Shaping a nanobody against a Neisseria phage-associated protein

The target is a phage-associated protein from Neisseria meningitidis, or possibly one domain of it. Its binding site lies on helices, where hydrophobic side chains sit among charged and polar ones.

Target sequence: MTTPTPKPENPNRYRARDLSCTEFTQHLNFHLGNAFKYIWRYKEKGGREDLEKALWHLRRQRDDAPKFKKLKNKLYFKLSEKLDACGFDTDTKQLLAAILYAATE

The starting binder is a 117-residue nanobody: EVQLVESGGGLVQTGGSLRLSCTASGSTFFFLRMGWYRQVPGTQYELVAGIDFLGDTNYEDSVKGRFTISRDNAKNTLYLQMNSLKPEDTGMYYCAGKLPSRRSYSWGQGTQVTVSS

This is the structural model for those sequences.
């Protein structure tokens, strides 16, 4: 009779903690950062309401067209790698990646 | 991956109207770039109308003023209101959508629109 081998748990795999999200949002402007945060947390917190808040911020970013420090390519690739390691489902990861890309433009 | 299901096609006389619907699965609908494409038999697919997640629209020249694309995020549904239909509008109409970071669209099964004289 074999005992199950304990799998290493990655406690950061399903992170929705503000500190982990801050590793990304500290590099984003107000609207892109808030949109990122609401998408980051929506499955654990606000659900559809958080997605609506994210959409509101993205509309404001387009309409207000604020000047902001663009995310440089080297940092974009580093953050993209980190995002891939966070363990989000495919759809959520794609939305967060789209915000990082928008920040480069 | 988003799944898309179209409905609302049918037979209509010249000058008539139809409304096509496309229901999407999942909560990512809010952020899809979406559009309606059509294929007349023996031709390539052509974009009829597009709408992005911010609500900005674009139309193929031959349908401007007659067709209206819209979305209802609460119902996860994309619409195409087709007015003043002409026989040349006959074709298979497809809903397509993608998230901004993806390269390829997901496509529905299509719905037939037939406009008789």
């Amino acid at each position: 009779m074999t005992t199950p081998t304990p799998k290493p748990e990655n406690p950061n795999r399903y992170r929705a903690r503000d500190l982990s999200c801050t590793e990304f949002t500290q590099h984003l402007n107000f609207h892109l950062g808030n949109a990122f945060k609401y998408i980051w947390r929506y499955k654990e917190k606000g659900g559809r309401e958080d997605l609506e808040k994210a959409l509101w911020h993205l509309r404001r970013q387009r309409d207000d067209a604020p000047k902001f420090k663009k995310l440089k390519n080297k940092l974009y690739f580093k953050l993209s790698e980190k995002l891939d390691a966070c363990g989000f489902d495919t759809d959520t990861k794609q939305l967060l990646a789209a915000i990082l890309y928008a920040a480069t433009e | 991956e988003v799944q898309l299901v179209e409905s609302g096609g049918g037979l209509v006389q010249t000058g008539g109207s139809l409304r096509l619907s496309c229901t999407a699965s999942g909560s990512t609908f809010f952020f899809l770039r979406m559009g309606w494409y059509r294929q007349v038999p023996g031709t390539q697919y052509e974009l009829v109308a597009g709408i992005d997640f911010l609500g900005d629209t674009n139309y193929e020249d031959s349908v401007k003023g007659r067709f209206t694309i819209s979305r209802d995020n609460a119902k996860n549904t994309l619409y195409l209101q087709m007015n003043s239909l002409k026989p040349e509008d006959t074709g298979m109409y497809y809903c397509a959508g993608k998230l901004p970071s993806r390269r390829s669209y997901s496509w529905g099964q299509g719905t037939q629109v037939t406009v008789s004289s």

Numbering runs sequentially along each chain, not by an antibody scheme. Every structure and binding outcome here comes from computation, not experiment.

At the start, the binder's CDR1 loop lays F31 against target I39, L51, L55, L58 and L95. CDR2 reaches target L55, L58, R59 and R62, and CDR3 meets target D91, Q94 and L95. Each candidate makes substitutions in the binder and is compared with the working design, the best so far.

The first candidate is T28I+F30Y+P100F. In CDR1, T28 rests on target D91 and F30 on target R48, L51 and E52, while P100 in CDR3 only grazes target A98. The candidate outperforms the start in silico and becomes the working design. I28 now meets target Q94, Y30 lies on target R48, L51 and L55, and F100 covers target L58, A98 and I99. Binder D52 also gains a salt bridge to target R62. Filling a hydrophobic patch with phenylalanine plausibly helps, though this comparison cannot apportion credit.

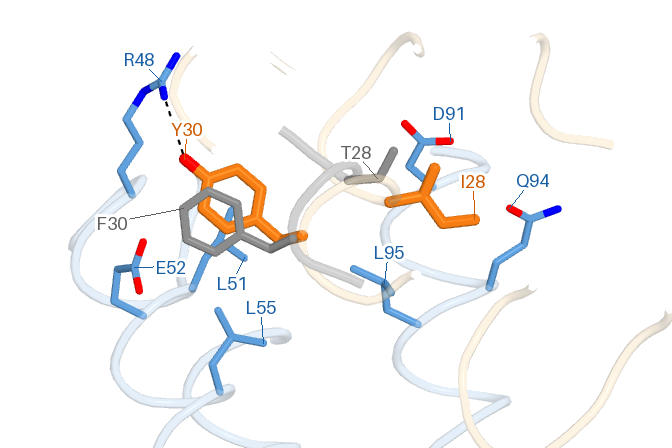
Binder F30Y and T28I near target R48, L51, D91 and Q94, with old side chains gray, new ones orange and target residues blue. The close-ups each come from a single predicted structure, whose polar contacts are dashed; the discussion ignores those that don't recur across predictions.

R33N changes a CDR1 arginine that has no lasting contact with the target. Predicted affinity is higher, and N33 is carried forward. The asparagine makes no steady contact either, so the contacts do not explain the gain.

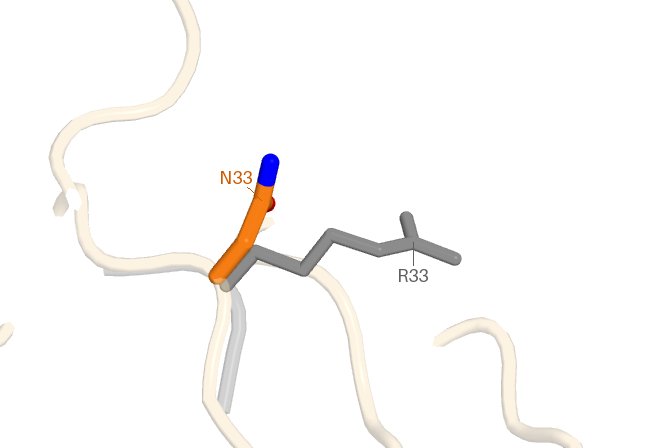
Binder R33N, with no target residue near enough to draw.

F31Y+L54Q+F100W alters F31, nestled among the target's aliphatic residues, L54, which leans on target R59 and R62, and F100, on target L58, A98 and I99. The predicted loss is large. No reliable binding pose emerges. Added polarity or bulk may disrupt the hydrophobic fit, but no single substitution can be blamed.

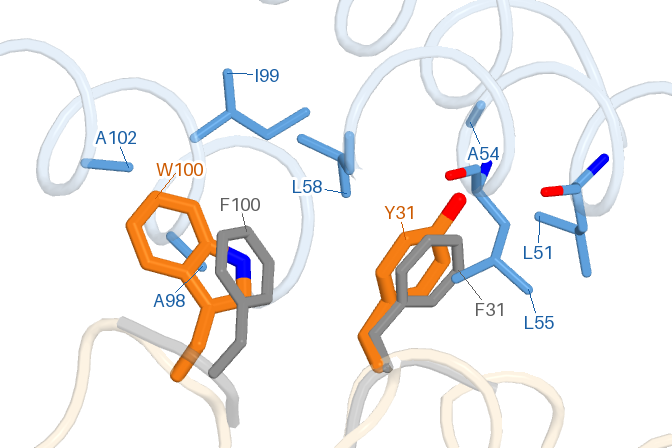
Binder F100W and F31Y laid onto the earlier design's pose, near target L51, L55, L58, A98 and I99.

In CDR3, L99P+S101T replaces a leucine touching target Q94 and a serine that hydrogen-bonds to the backbone of target A98 and touches A102. This candidate is predicted to bind far more weakly. The pose shifts, P99 has no stable contact, T101 only skims the target, and binder S27 loses its hydrogen bond to target Y42.

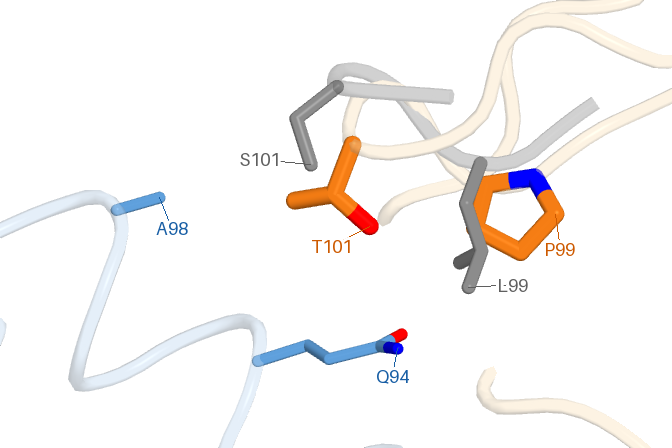
Binder S101T and L99P near target Q94 and A98, with the old binder laid onto the new pose.

L99P alone tests that same leucine beside target Q94. It underperforms in silico, though less severely than the pair. Proline loses the contact, and binder S101 stops packing against target A98. The ring probably both shortens the side chain's reach and constrains the loop.

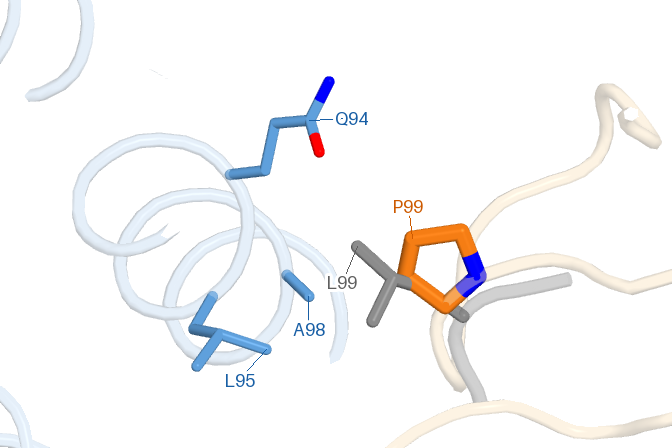
Binder L99P near target Q94, L95 and A98.

F31W enlarges the ring that sits among target I39, L51, A54, L55, L58 and L95. Predicted affinity is much lower. Tryptophan touches the same residues, but nearby binder I28 moves from target Q94 to D91, and binder S27 gains hydrogen bonds to D91. The larger ring may crowd the pocket and displace CDR1.

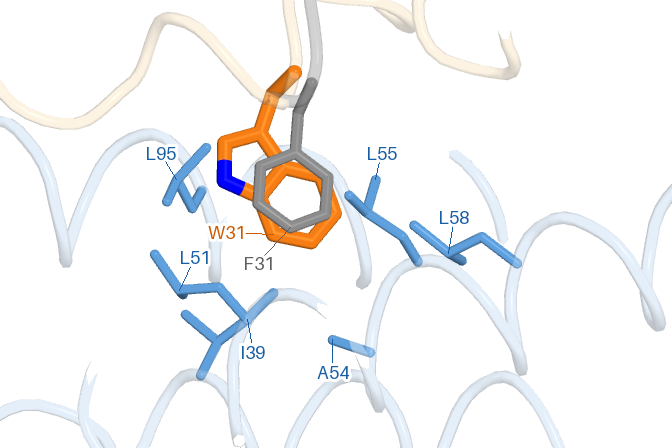
Binder F31W among target I39, L51, A54, L55, L58 and L95.

S27T adds a methyl group to the CDR1 serine that packs against and hydrogen-bonds to target Y42. The result is a predicted loss. Threonine keeps that bond and adds one from its backbone to target D91, but the packing on Y42 goes, and binder I28 again trades target Q94 for D91. An extra hydrogen bond evidently need not improve a design.

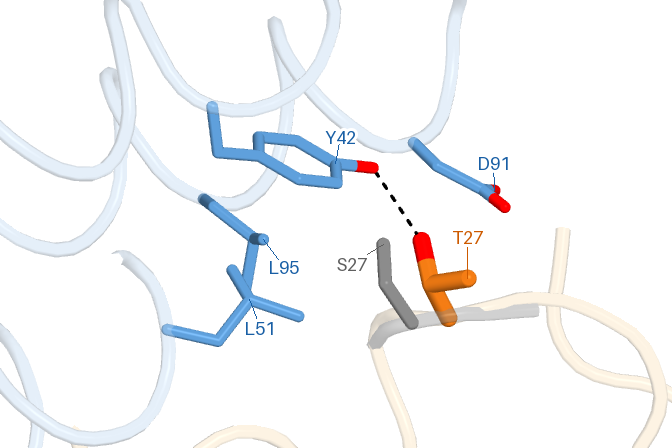
Binder S27T near target Y42, L51, D91 and L95.

S27E+I28L+D52T changes the same serine, the isoleucine on target Q94 and L95, and the CDR2 aspartate paired with target R62. The candidate is predicted to bind more weakly. E27 only brushes target Y42 and L51, L28 lies on target D91 and L95, and T52 loses the salt bridge. Binder S101 also loses its bond to target A98. These lost polar contacts may together account for the decline.

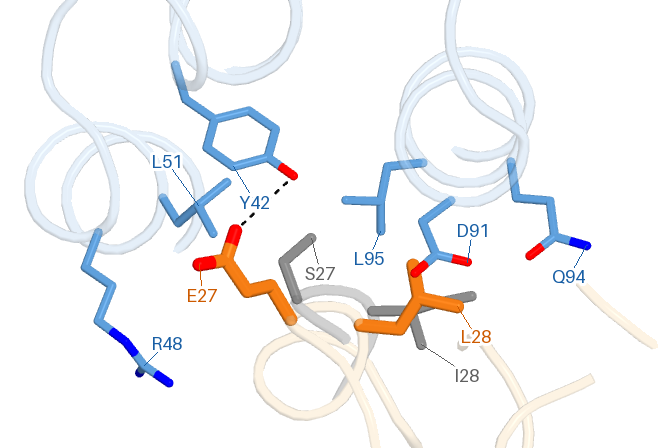
Binder I28L and S27E near target Y42, D91, Q94 and L95.

I28S+Y30F+L99K involves I28, on target Q94 and L95, Y30, on target R48, L51 and E52, and L99, on target Q94. It underperforms by a wide margin in silico. The model finds no convincing pose. Putting polar and charged side chains in place of aliphatic ones may weaken the packing around target Q94 and L95.

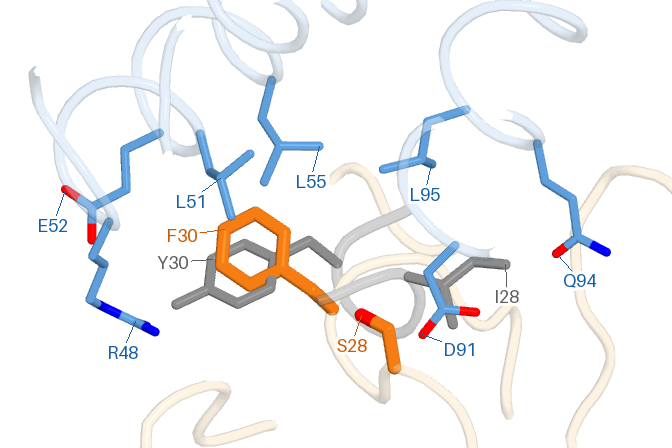
Binder Y30F and I28S near target R48, L51, E52, Q94 and L95.

G26S+L99I replaces a CDR1 glycine that scarcely reaches target D91 and the leucine on target Q94. This brings a predicted gain, and both substitutions enter the working design. S26 hydrogen-bonds to target D91, and I99 touches target L95 as well as Q94. Binder I28 adds target D91 and framework A74 meets target R48, while binder S27 releases target Y42. A hydroxyl suits the carboxylate and a branched hydrocarbon suits the leucine, so either substitution could contribute.

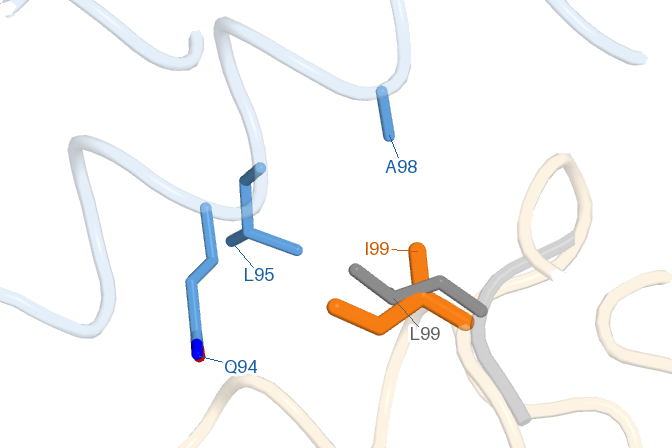
Binder L99I near target Q94, L95 and A98.

S26G+I28T+Y30G changes the serine bonded to target D91, the isoleucine on target D91, Q94 and L95, and the tyrosine spanning target R48, L51, E52 and L55. Predicted affinity is lower. G26 and G30 hardly touch the target, and T28 no longer reaches target Q94. Binder S27 forms hydrogen bonds to target Y42 and D91, but these apparently cannot make up for the lost contacts.

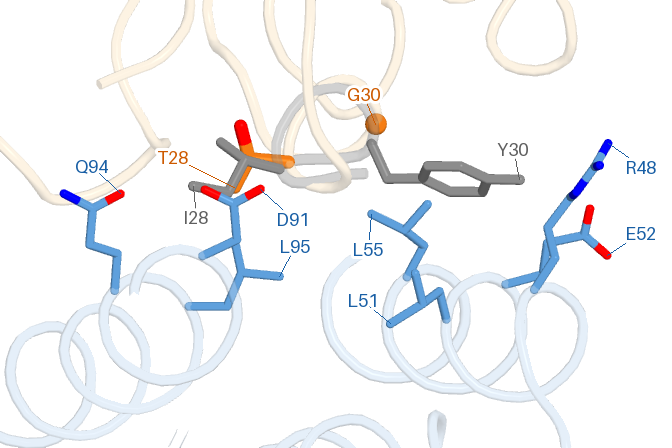
Binder I28T and Y30G near target R48, L51, E52, L55, D91 and Q94.

F31I puts a smaller hydrophobic residue where phenylalanine contacts target I39, L51, A54, L55, L58 and L95. The candidate underperforms in silico. Of those partners, isoleucine keeps only L95. Taken with F31W, this suggests that the pocket selects for size and shape as well as hydrophobicity.

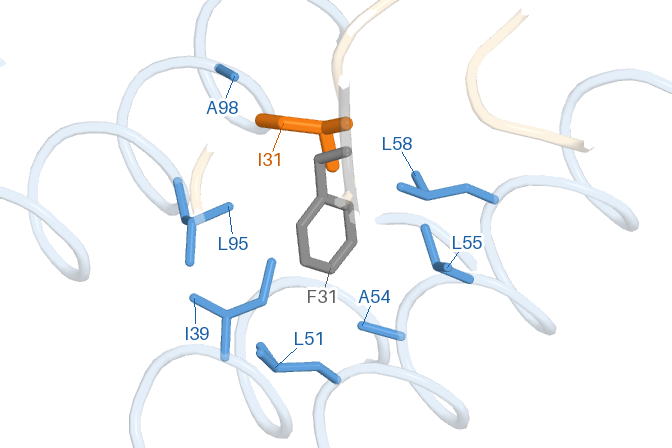
Binder F31I near target I39, L51, A54, L55, L58 and L95.

S26A+I28P again alters the serine bonded to target D91 and the isoleucine on target D91, Q94 and L95. A large predicted loss follows. Alanine cannot make the side-chain hydrogen bond, proline misses target Q94, and binder Y30 and A74 lose target E52 and R48, respectively. Proline may distort CDR1, though its effect is not isolated.

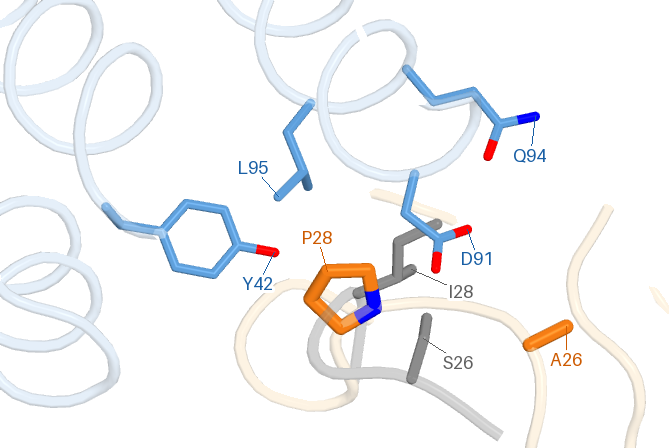
Binder I28P and S26A near target Y42, D91, Q94 and L95.

F31A+F53M replaces the pocket phenylalanine and the CDR2 phenylalanine that shares its target partners L55 and L58. Predicted affinity is far lower. No dependable pose is found, probably because too little of the hydrophobic surface remains covered.

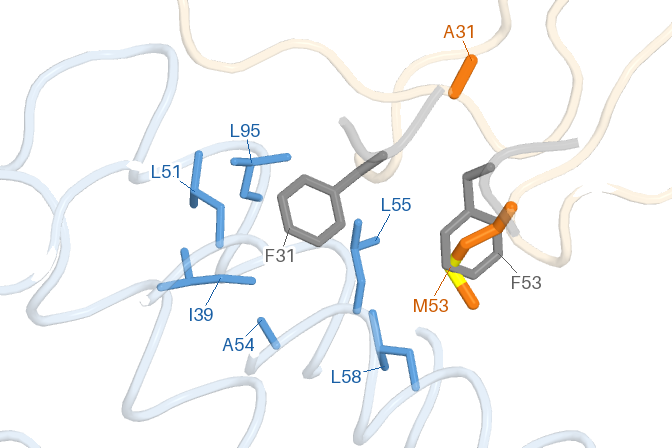
Binder F31A and F53M laid onto the earlier design's pose, near target I39, L51, L55, L58 and L95.

S27G+F31S+L54T changes S27, now just skirting target Y42 and L51, F31 in its pocket, and L54, which rests on target R59 and R62 and bonds to R59 through its backbone. The candidate is predicted to bind much more weakly. It too lacks a credible pose. A small polar residue at binder position 31 is a likely cause, although the other substitutions may share the blame.

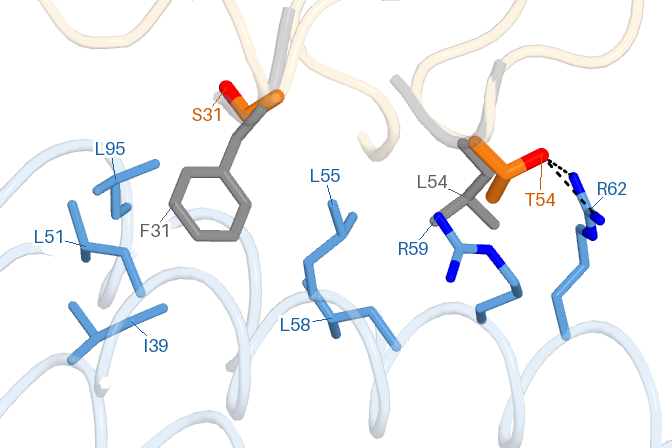
Binder F31S and L54T near target L51, L55, L58, R59 and R62.

I28T+Y30F+F100P restores starting residues where I28 meets target D91, Q94 and L95, Y30 meets target R48, L51, E52 and L55, and F100 meets target L58, A98 and I99. It underperforms heavily in silico. T28 loses target Q94, F30 loses target E52, and P100 makes no lasting contact. Binder S101's hydrogen bond also disappears. The trio thus appears to matter in this later setting too.

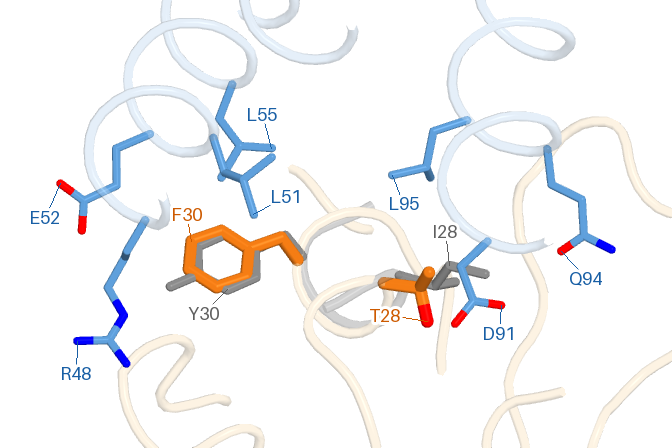
Binder Y30F and I28T near target R48, L51, E52, L55, D91 and Q94.

S101T alone modifies the serine that bonds to the backbone of target A98 and touches A102. Predicted affinity is essentially unchanged, and the working design keeps serine. Threonine packs against target A98, Y101 and A102 without the hydrogen bond, so packing may offset its loss. The earlier result for L99P+S101T may have depended on the combination or on that earlier design.

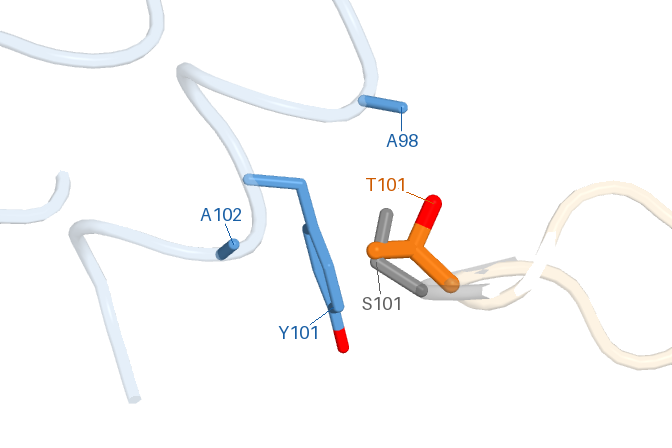
Binder S101T near target A98, Y101 and A102.

F53Y adds a hydroxyl to the ring on target L55 and L58. The candidate performs about equally in silico and is not carried forward. Tyrosine keeps the same partners, suggesting that the ring does the packing and the hydroxyl is tolerated.

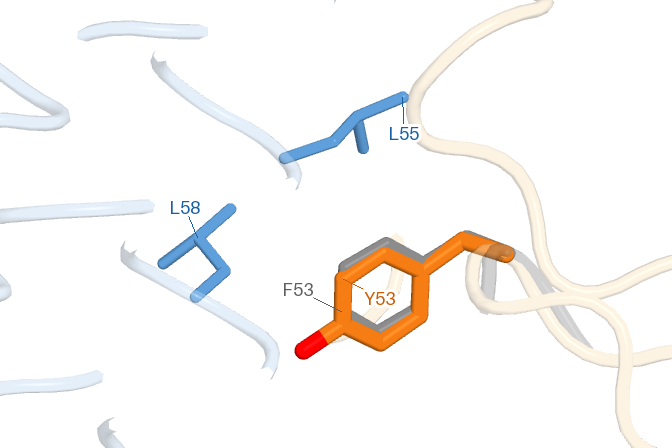
Binder F53Y against target L55 and L58.

F100P alone replaces the ring on target L58, A98 and I99. It gives a predicted loss, smaller than when combined with I28T+Y30F. Proline has no steady contact, and binder S101 loses its bond to target A98. This isolates a contribution from F100, probably through both packing and loop shape.

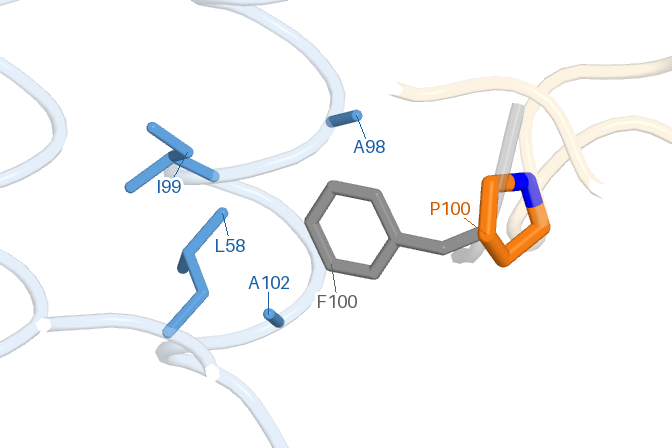
Binder F100P near target L58, A98, I99 and A102.

The best design overall carries G26S+T28I+F30Y+R33N+L99I+P100F. It is predicted to bind far more tightly than the start, and its interface is modelled with confidence.

Final sequence: EVQLVESGGGLVQTGGSLRLSCTASSSIFYFLNMGWYRQVPGTQYELVAGIDFLGDTNYEDSVKGRFTISRDNAKNTLYLQMNSLKPEDTGMYYCAGKIFSRRSYSWGQGTQVTVSS

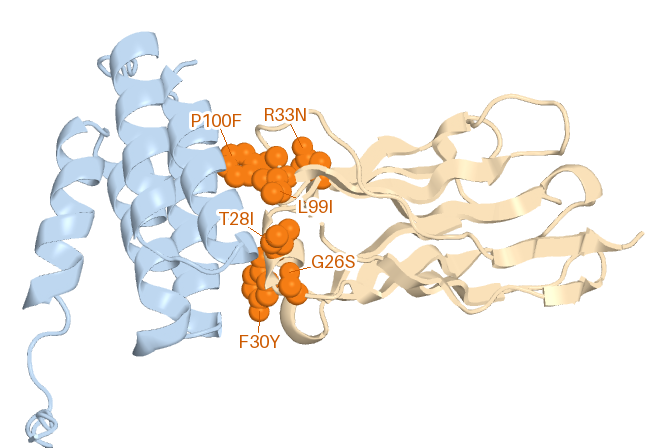
The final complex, with the target pale blue, the binder pale orange and side chains that differ from the start as orange spheres.

For this target, the predictions favor aromatic rings over the hydrophobic middle of the site. Binder F31 fits among target I39, L51, A54, L55, L58 and L95, and F100 covers target L58, A98 and I99. Binder position 53 accepts phenylalanine or tyrosine against target L55 and L58.

Around that center, the favored design sets isoleucines at binder positions 28 and 99 against target Q94 and L95, Y30 across target R48, L51, E52 and L55, and S26 beside target D91. Binder D52 and D56 pair with target R62, while L54 rests on target R59 and R62. Support for these comes mostly from grouped substitutions or modelled contacts alone. Binder position 101 takes serine or threonine, and asparagine is preferred to arginine at 33 for reasons the contacts do not reveal.

The predictions argue against enlarging or shrinking binder F31, placing proline at binder positions 99 or 100 and probably 28, and giving up hydrophobic packing for extra hydrogen bonds at the rim.